Target, a dynein light chain from Opisthorchiidae (possibly one domain of the protein): MEGQDSKKAQVIKAEMDTELQDEAIHTAAEACDRYDELSEIIEFVKKEFDKKHGQCWHCFAGTSFCSYFTCEENCFINFSYDGREFLLFKTPTGSN

Starting binder, a nanobody (VHH): QLQLVESGGGLVQAGGSMRLSCAASRNIHYFIYGWHRQAPGKQRELVAKIRVSRPDYADSVKGRFTISRDNTKNTVYLQMNSLKVEDTAVYYCAARSYVESSPYWGQGTQVTVSS

This is the structural model for those sequences.
Amino acid sequence: MEGQDSKKAQVIKAEMDTELQDEAIHTAAEACDRYDELSEIIEFVKKEFDKKHGQCWHCFAGTSFCSYFTCEENCFINFSYDGREFLLFKTPTGSN
Amino acid sequence: QLQLVESGGGLVQAGGSMRLSCAASRNIHYFIYGWHRQAPGKQRELVAKIRVSRPDYADSVKGRFTISRDNTKNTVYLQMNSLKVEDTAVYYCAARSYVESSPYWGQGTQVTVSS
Repeated sequence: MEGQDSKKAQVIKAEMDTELQDEAIHTAAEACDRYDELSEIIEFVKKEFDKKHGQCWHCFAGTSFCSYFTCEENCFINFSYDGREFLLFKTPTGSN
Repeated sequence: QLQLVESGGGLVQAGGSMRLSCAASRNIHYFIYGWHRQAPGKQRELVAKIRVSRPDYADSVKGRFTISRDNTKNTVYLQMNSLKVEDTAVYYCAARSYVESSPYWGQGTQVTVSS
């Protein structure tokens, strides 16, 4: 009964509206469908978010890393998808 | 919660066309969408689904059915062409976020194809 491609994601932590969380995961899924190389996957995700939501977004992905950063309010998500952990967040552009 | 409401079903002659709609109660732009059907006395089967930009179809409907969506209306469509008597079934809309295990289901709409 389940269709093919029943891949799932898990939100590890988020400071982000639910719809934007859904978009982040969907964008990562699109990137994973298009590219095999992780460097291309994270570049696609970062660029799509810059285009749709303004600069400056940053995207990290892998299986074993630690991070510590400061980001804009409500612009942070950490999730797993397709065997990888993704981190996506926005930093200020320097206004004011 | 997400609610799905199907419409567009009814009676159609074999060889004809019909378009089903599935209206969602909130934004489902980033969900995985599907259409299933259940003929009398048979198990529910997947007809079509779409994830991201990739539609996928059951072999029995390839080339005849097209799944699509209108993100501005939170609506998913199933365009059914060259309909056959064997396509007679209740058609169900399904939608799932990437983080959920089970889809949300609509109540179904009857499609009857007469010879």

The site combines a largely acidic helical face of the target (E19, D22, E23, I25, H26, A29, E30, D33) with its N-terminal stretch (M1 to A9) and nearby Y81. Numbering is sequential along each chain, with no antibody scheme. All structures here are generated by a model, and the effects on binding are predicted from them rather than measured.

At the start, the binder's CDR1 hydrogen-bonds to target E19 through N27 and lays Y30 against the helix. In CDR2, R51 forms salt bridges with target D5 and D33. In CDR3, Y98 rests against target I25, H26, A29 and Y81. Edited positions always belong to the binder, and each variant is built on and compared with the incumbent, the best design so far.

## Variant 1: positions 30 and 100

Changing Y to D at position 30 and E to D at position 100 is predicted to diminish binding sharply. Binder Y30 lies against target D22, E23 and H26 and hydrogen-bonds to E23, while binder E100 only grazes target K8. The variant has no reliable modelled placement, but a carboxylate among the target's acids would plausibly be repelled. The starting design stays.

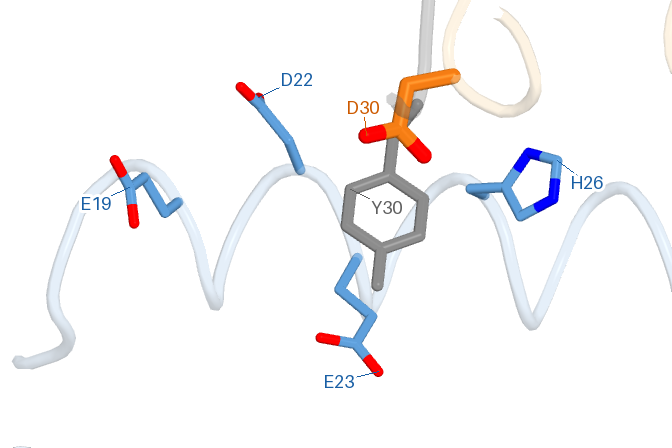
Y to D at position 30 near target E19, D22, E23 and H26, with the old side chain gray, the new one orange and target residues blue. Each close-up shows one of several predicted models, with close polar atoms joined by dashes; some don't hold up in repeat predictions, and the text doesn't count them.

## Variant 2: positions 52 and 99

With V to A at position 52 and V to T at position 99, the variant outperforms the start in silico and becomes the incumbent. Alanine keeps valine's contacts with target H26 and E30 but loses A29; threonine sits on target A9 as before. Binder P103 and W105 also reach target E2. A smaller residue at 52 may seat the loop better, though the edits cannot be separated here.

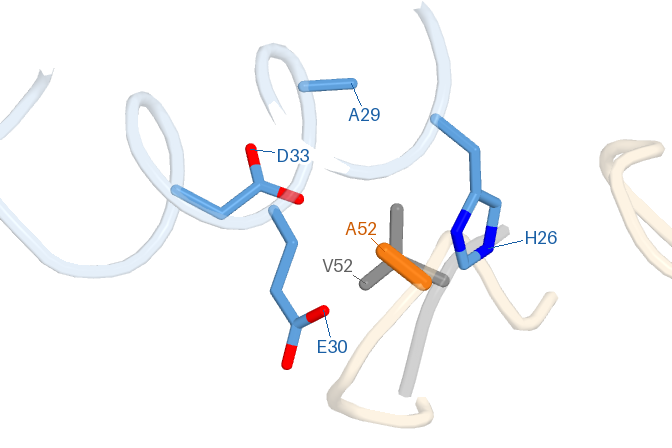
V to A at position 52, with target H26, A29, E30 and D33.

## Variant 3: positions 30 and 52

Y to R at position 30 plus A to L at position 52 is expected to reduce affinity greatly, so neither is kept. Both original residues lie against the target helix, and no dependable pose emerges once they change. Arginine's charge should suit this surface, but losing the ring or crowding target H26 and E30 with leucine could outweigh that.

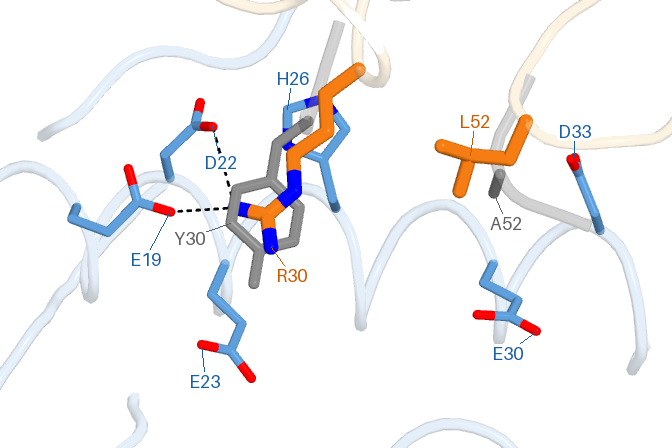
Y to R at position 30 and A to L at position 52, with target E19, D22, E23, H26, E30 and D33.

## Variant 4: position 29

H to Y at position 29 is predicted to improve binding and is carried forward. Either ring at this CDR1 position only brushes target H26, and binder W105 loses its contact with target E2. The contacts do not explain the gain.

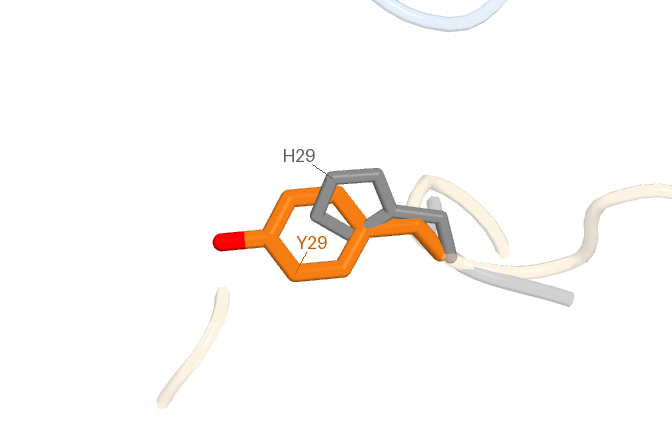
H to Y at position 29, with no target residue near enough to draw.

## Variant 5: positions 33 and 98

Together, Y to F at position 33 and Y to V at position 98 are predicted to impair binding severely. Binder Y33 scarcely meets target M1, whereas Y98 covers target I25, H26, A29 and Y81 and makes a backbone hydrogen bond with A9. The variant cannot be placed reliably. The likelier cause is that valine is too short to cover that mostly nonpolar patch. The incumbent stands.

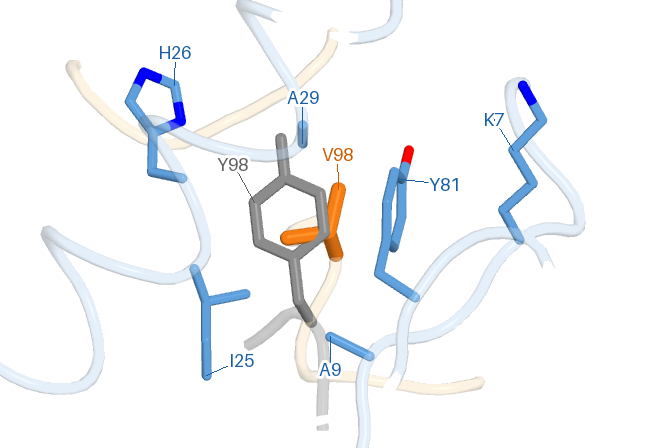
Y to V at position 98, with target K7, A9, I25, H26, A29 and Y81.

## Variant 6: positions 56 and 100

The variant with D to T at position 56 and E to S at position 100 underperforms in silico and is dropped. Position 56 loses a faint contact with target Q4, and position 100 remains marginal to target K8. Weaker long-range attraction to that lysine is conceivable, but these contacts explain little.

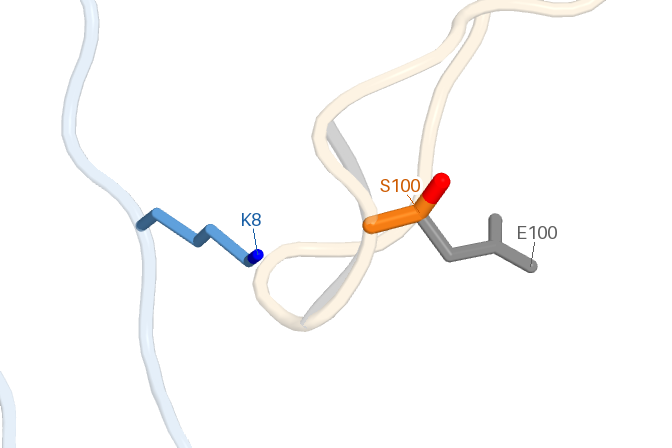
E to S at position 100, with target K8.

## Variant 7: positions 30 and 96

Y to K at position 30 with R to K at position 96 is expected to reduce affinity steeply, leaving the incumbent in place. No trustworthy pose results. Lysine lacks the flat face that Y30 presents to target D22, E23 and H26. It also lacks the branched hydrogen-bonding group of binder R96, which lightly touches target M1, D5 and K7. Either loss could matter.

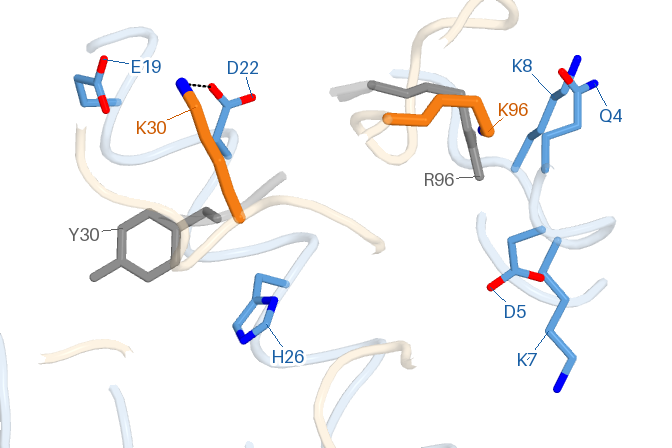
Y to K at position 30 and R to K at position 96, with target Q4, D5, K7, K8, E19, D22 and H26.

## Variant 8: positions 30 and 103

Combining Y to F at position 30 with P to E at position 103 is predicted to diminish binding, and both are discarded. Phenylalanine preserves the ring contacts but has no hydroxyl for target E23, while glutamate gives up proline's contact with target M1. Binder E100 gains a salt bridge to target K8, apparently too little compensation, as binder N27 and S101 also lose their hydrogen bonds to target E19 and K8.

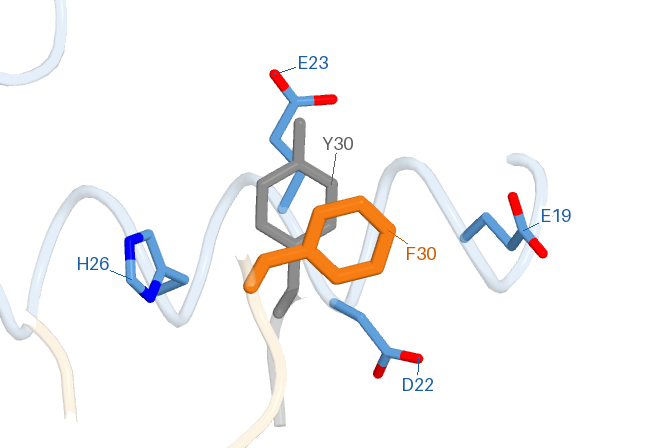
Y to F at position 30, with target E19, D22, E23 and H26.

## Variant 9: positions 97 and 101

S to R at position 97 and S to D at position 101 are together predicted to boost binding strongly, giving a new incumbent. In CDR3, S97 has no stable partner, but the longer arginine forms a salt bridge with target D22. Aspartate replaces serine's hydrogen bond to target K8 with packing and a salt bridge.

Elsewhere, binder F31 settles on target D22 and binder K49 pairs with target D5, although Y30 loses its hydrogen bond to target E23. Matching charges is a reasonable explanation, without showing how much each edit contributes.

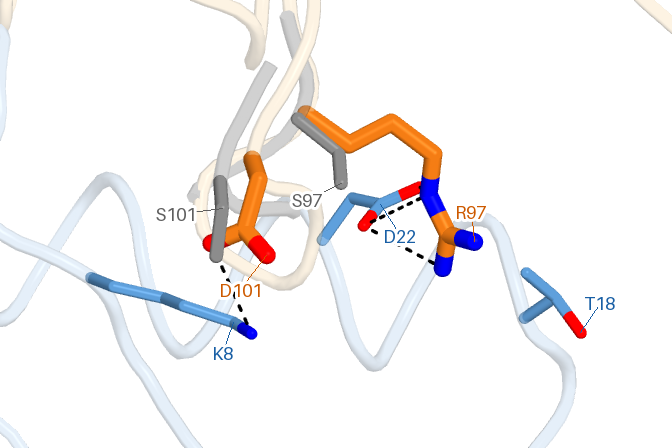
S to R at position 97 and S to D at position 101, with target K8, T18 and D22.

## Variant 10: position 52

Changing A to V at position 52 is predicted to impair binding, so alanine stays. Alanine now touches target A29 and E30, and valine adds H26. Binder Y30 regains its bond to target E23, but binder R26 loses a salt bridge to target D22, and binder F31 and I32 come away from target D22 and D5. The extra bulk seems to disturb how CDR1 sits.

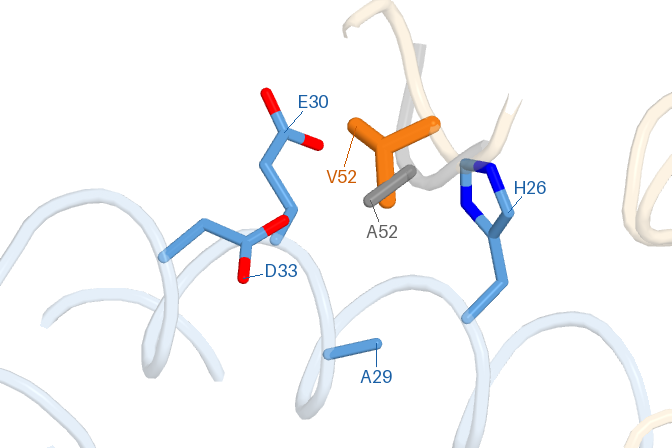
A to V at position 52, with target H26, A29, E30 and D33.

## Variant 11: position 101

D to Q at position 101 leaves predicted binding about the same, and the incumbent keeps its aspartate. Glutamine still lies against target K8, without the salt bridge. That charge pair therefore looks dispensable, which points indirectly to R97 as the larger contributor in variant 9.

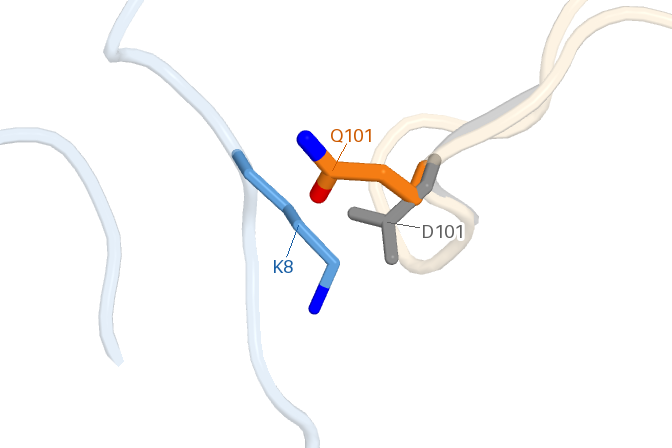
D to Q at position 101, with target K8.

## Variant 12: positions 32 and 98

With I to F at position 32 and Y to Q at position 98, the design underperforms badly in silico and is set aside. Glutamine retains the backbone bond to target A9 and contact with I25 and H26, but misses A29 and Y81. Position 32 trades packing on target D5 for a glancing touch of K7. Binder R26 and F31 leave target D22, and binder R51 approaches the like-charged target K7. Incomplete coverage of the nonpolar patch would fit both this result and variant 5.

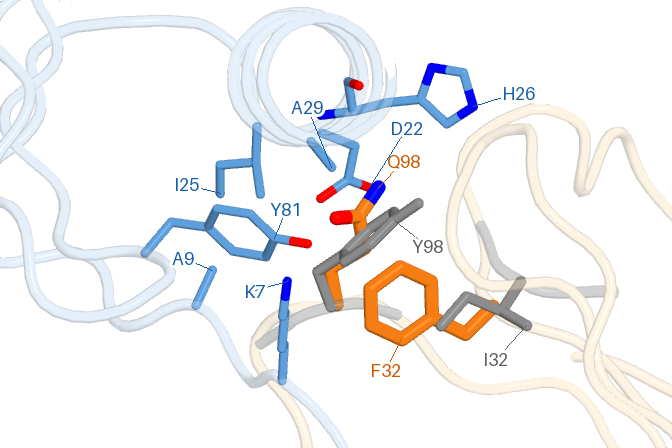
Y to Q at position 98 and I to F at position 32, with target K7, A9, D22, I25, H26, A29 and Y81.

## Variant 13: positions 26 and 97

R to Q at position 26 alongside R to S at position 97 is expected to reduce affinity by a wide margin. Both arginines form salt bridges with target D22, and neither replacement holds a steady contact. Binder F31 also leaves D22, and binder S53 loses its hydrogen bond to target H26. Positive charge around D22 appears important, though the share of each arginine is unresolved. The incumbent keeps both.

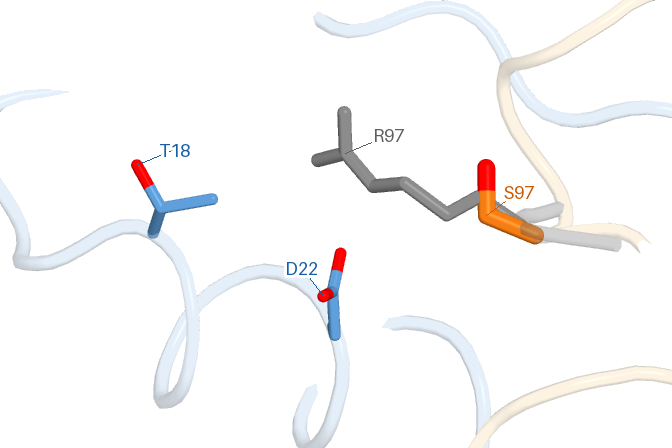
R to S at position 97, with target T18 and D22.

## Variant 14: position 51

On its own, R to N at position 51 is predicted to diminish binding. Arginine hydrogen-bonds to target Q4, lies along Q4 and D5, and forms a salt bridge with D33. The short, neutral asparagine only skims target D5, S6 and D33, and binder R26, F31 and I32 lose contacts too. Arginine is retained; its length and charge probably let it span the two parts of the site.

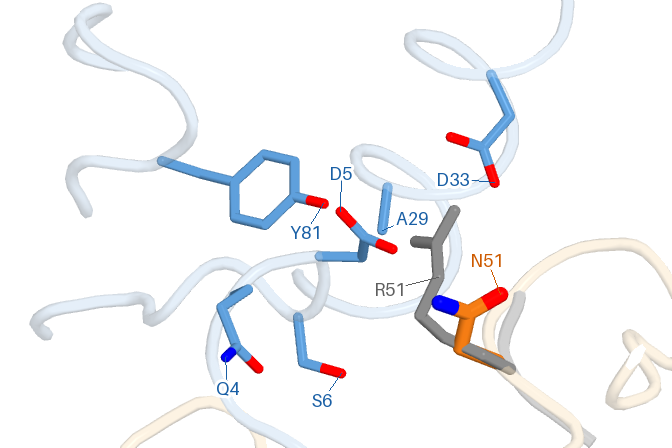
R to N at position 51, with target Q4, D5, S6, A29, D33 and Y81.

## Variant 15: positions 30 and 31

Y to T at position 30 and F to Y at position 31 yield a variant that underperforms in silico and is not adopted. Threonine still touches target D22, E23 and H26, but position 31 loses its hold on D22. Binder Y29 now engages target E23 and H26, while binder R26 and N27 lose their links to target D22 and E19. The rearranged CDR1 contacts seem a poor exchange.

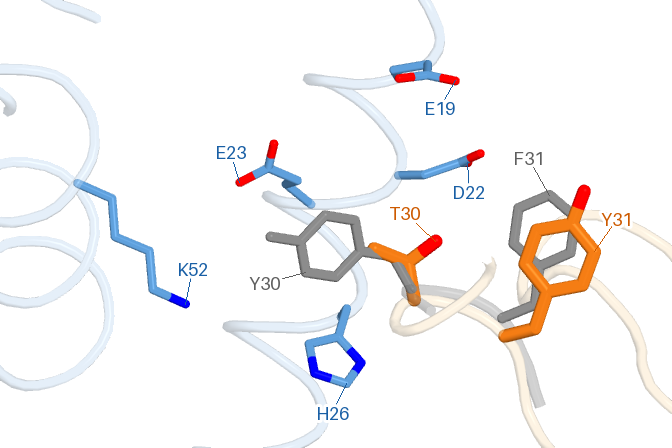
Y to T at position 30 and F to Y at position 31, with target E19, D22, E23, H26 and K52.

## Variant 16: positions 30 and 32

Pairing Y to R at position 30 with I to W at position 32 is predicted to impair binding heavily, so the incumbent remains. Arginine forms salt bridges with target E19 and E23 but gives up H26, and tryptophan stays on target D5. The whole binder shifts, breaking the helix contacts of its R26, N27 and F31 and bringing its R51 near target K7. The new charge pairs apparently cannot pay for that displacement.

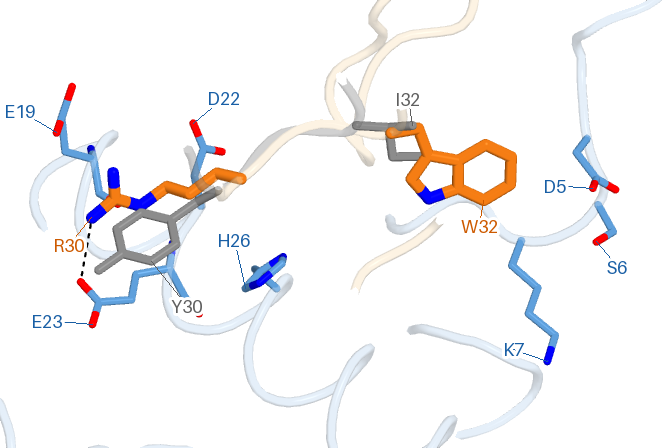
Y to R at position 30 and I to W at position 32, with target D5, S6, K7, E19, D22, E23 and H26.

## Variant 17: positions 29 and 30

Y to L at position 29 plus Y to H at position 30 is expected to reduce affinity, and neither is carried forward. Locally little changes: leucine grazes target H26, and histidine lies on target D22, E23 and H26. The cost may be indirect, since binder R26 and F31 lose target D22, binder I32 loses target D5, and binder R51 moves close to target K7.

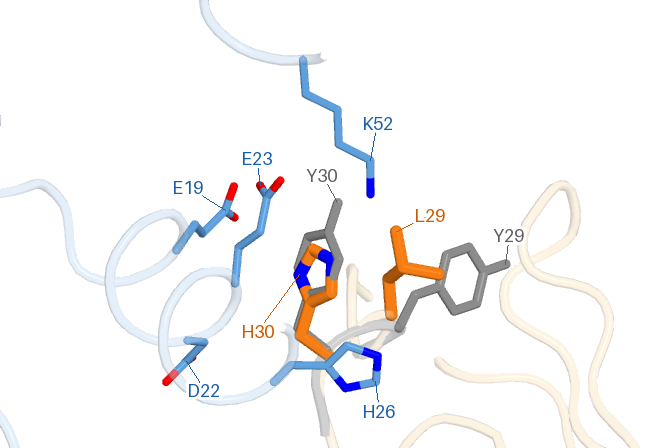
Y to H at position 30 and Y to L at position 29, with target E19, D22, E23, H26 and K52.

## The overall best design

Variant 9 is the best design and far outperforms the start in silico. It carries H to Y at position 29, V to A at position 52, S to R at position 97, V to T at position 99 and S to D at position 101.

Its sequence: QLQLVESGGGLVQAGGSMRLSCAASRNIYYFIYGWHRQAPGKQRELVAKIRASRPDYADSVKGRFTISRDNTKNTVYLQMNSLKVEDTAVYYCAARRYTEDSPYWGQGTQVTVSS

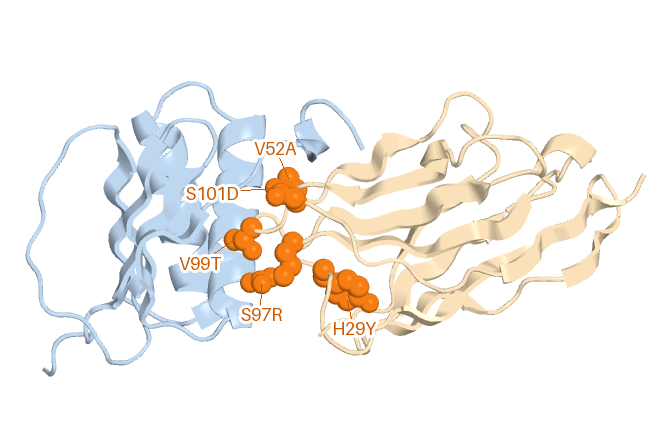
The whole final complex, with the target pale blue, the binder pale orange and side chains that differ from the start as orange spheres.

## What this target wants

The predictions favor well-placed positive charges facing the target's acids: binder R26 and R97 at target D22, binder R51 reaching target D33, and binder K49 at target D5. Of these, only R51 is tested alone.

They also favor tyrosine at binder position 98, covering target I25, H26, A29 and Y81, and at position 30, lying across target D22, E23 and H26. Every replacement of either fares worse, although always alongside a second edit. Binder position 52 does best with a small alanine, and position 29 prefers tyrosine to histidine for no visible reason. Position 101 accepts aspartate or glutamine against target K8.

The predictions argue against a charged residue of either sign at position 30, extra bulk at 52 and possibly aromatic rings at 32. They also disfavor gaining a local contact while the binder's R26 and F31 slip off target D22, or while its R51 drifts toward target K7.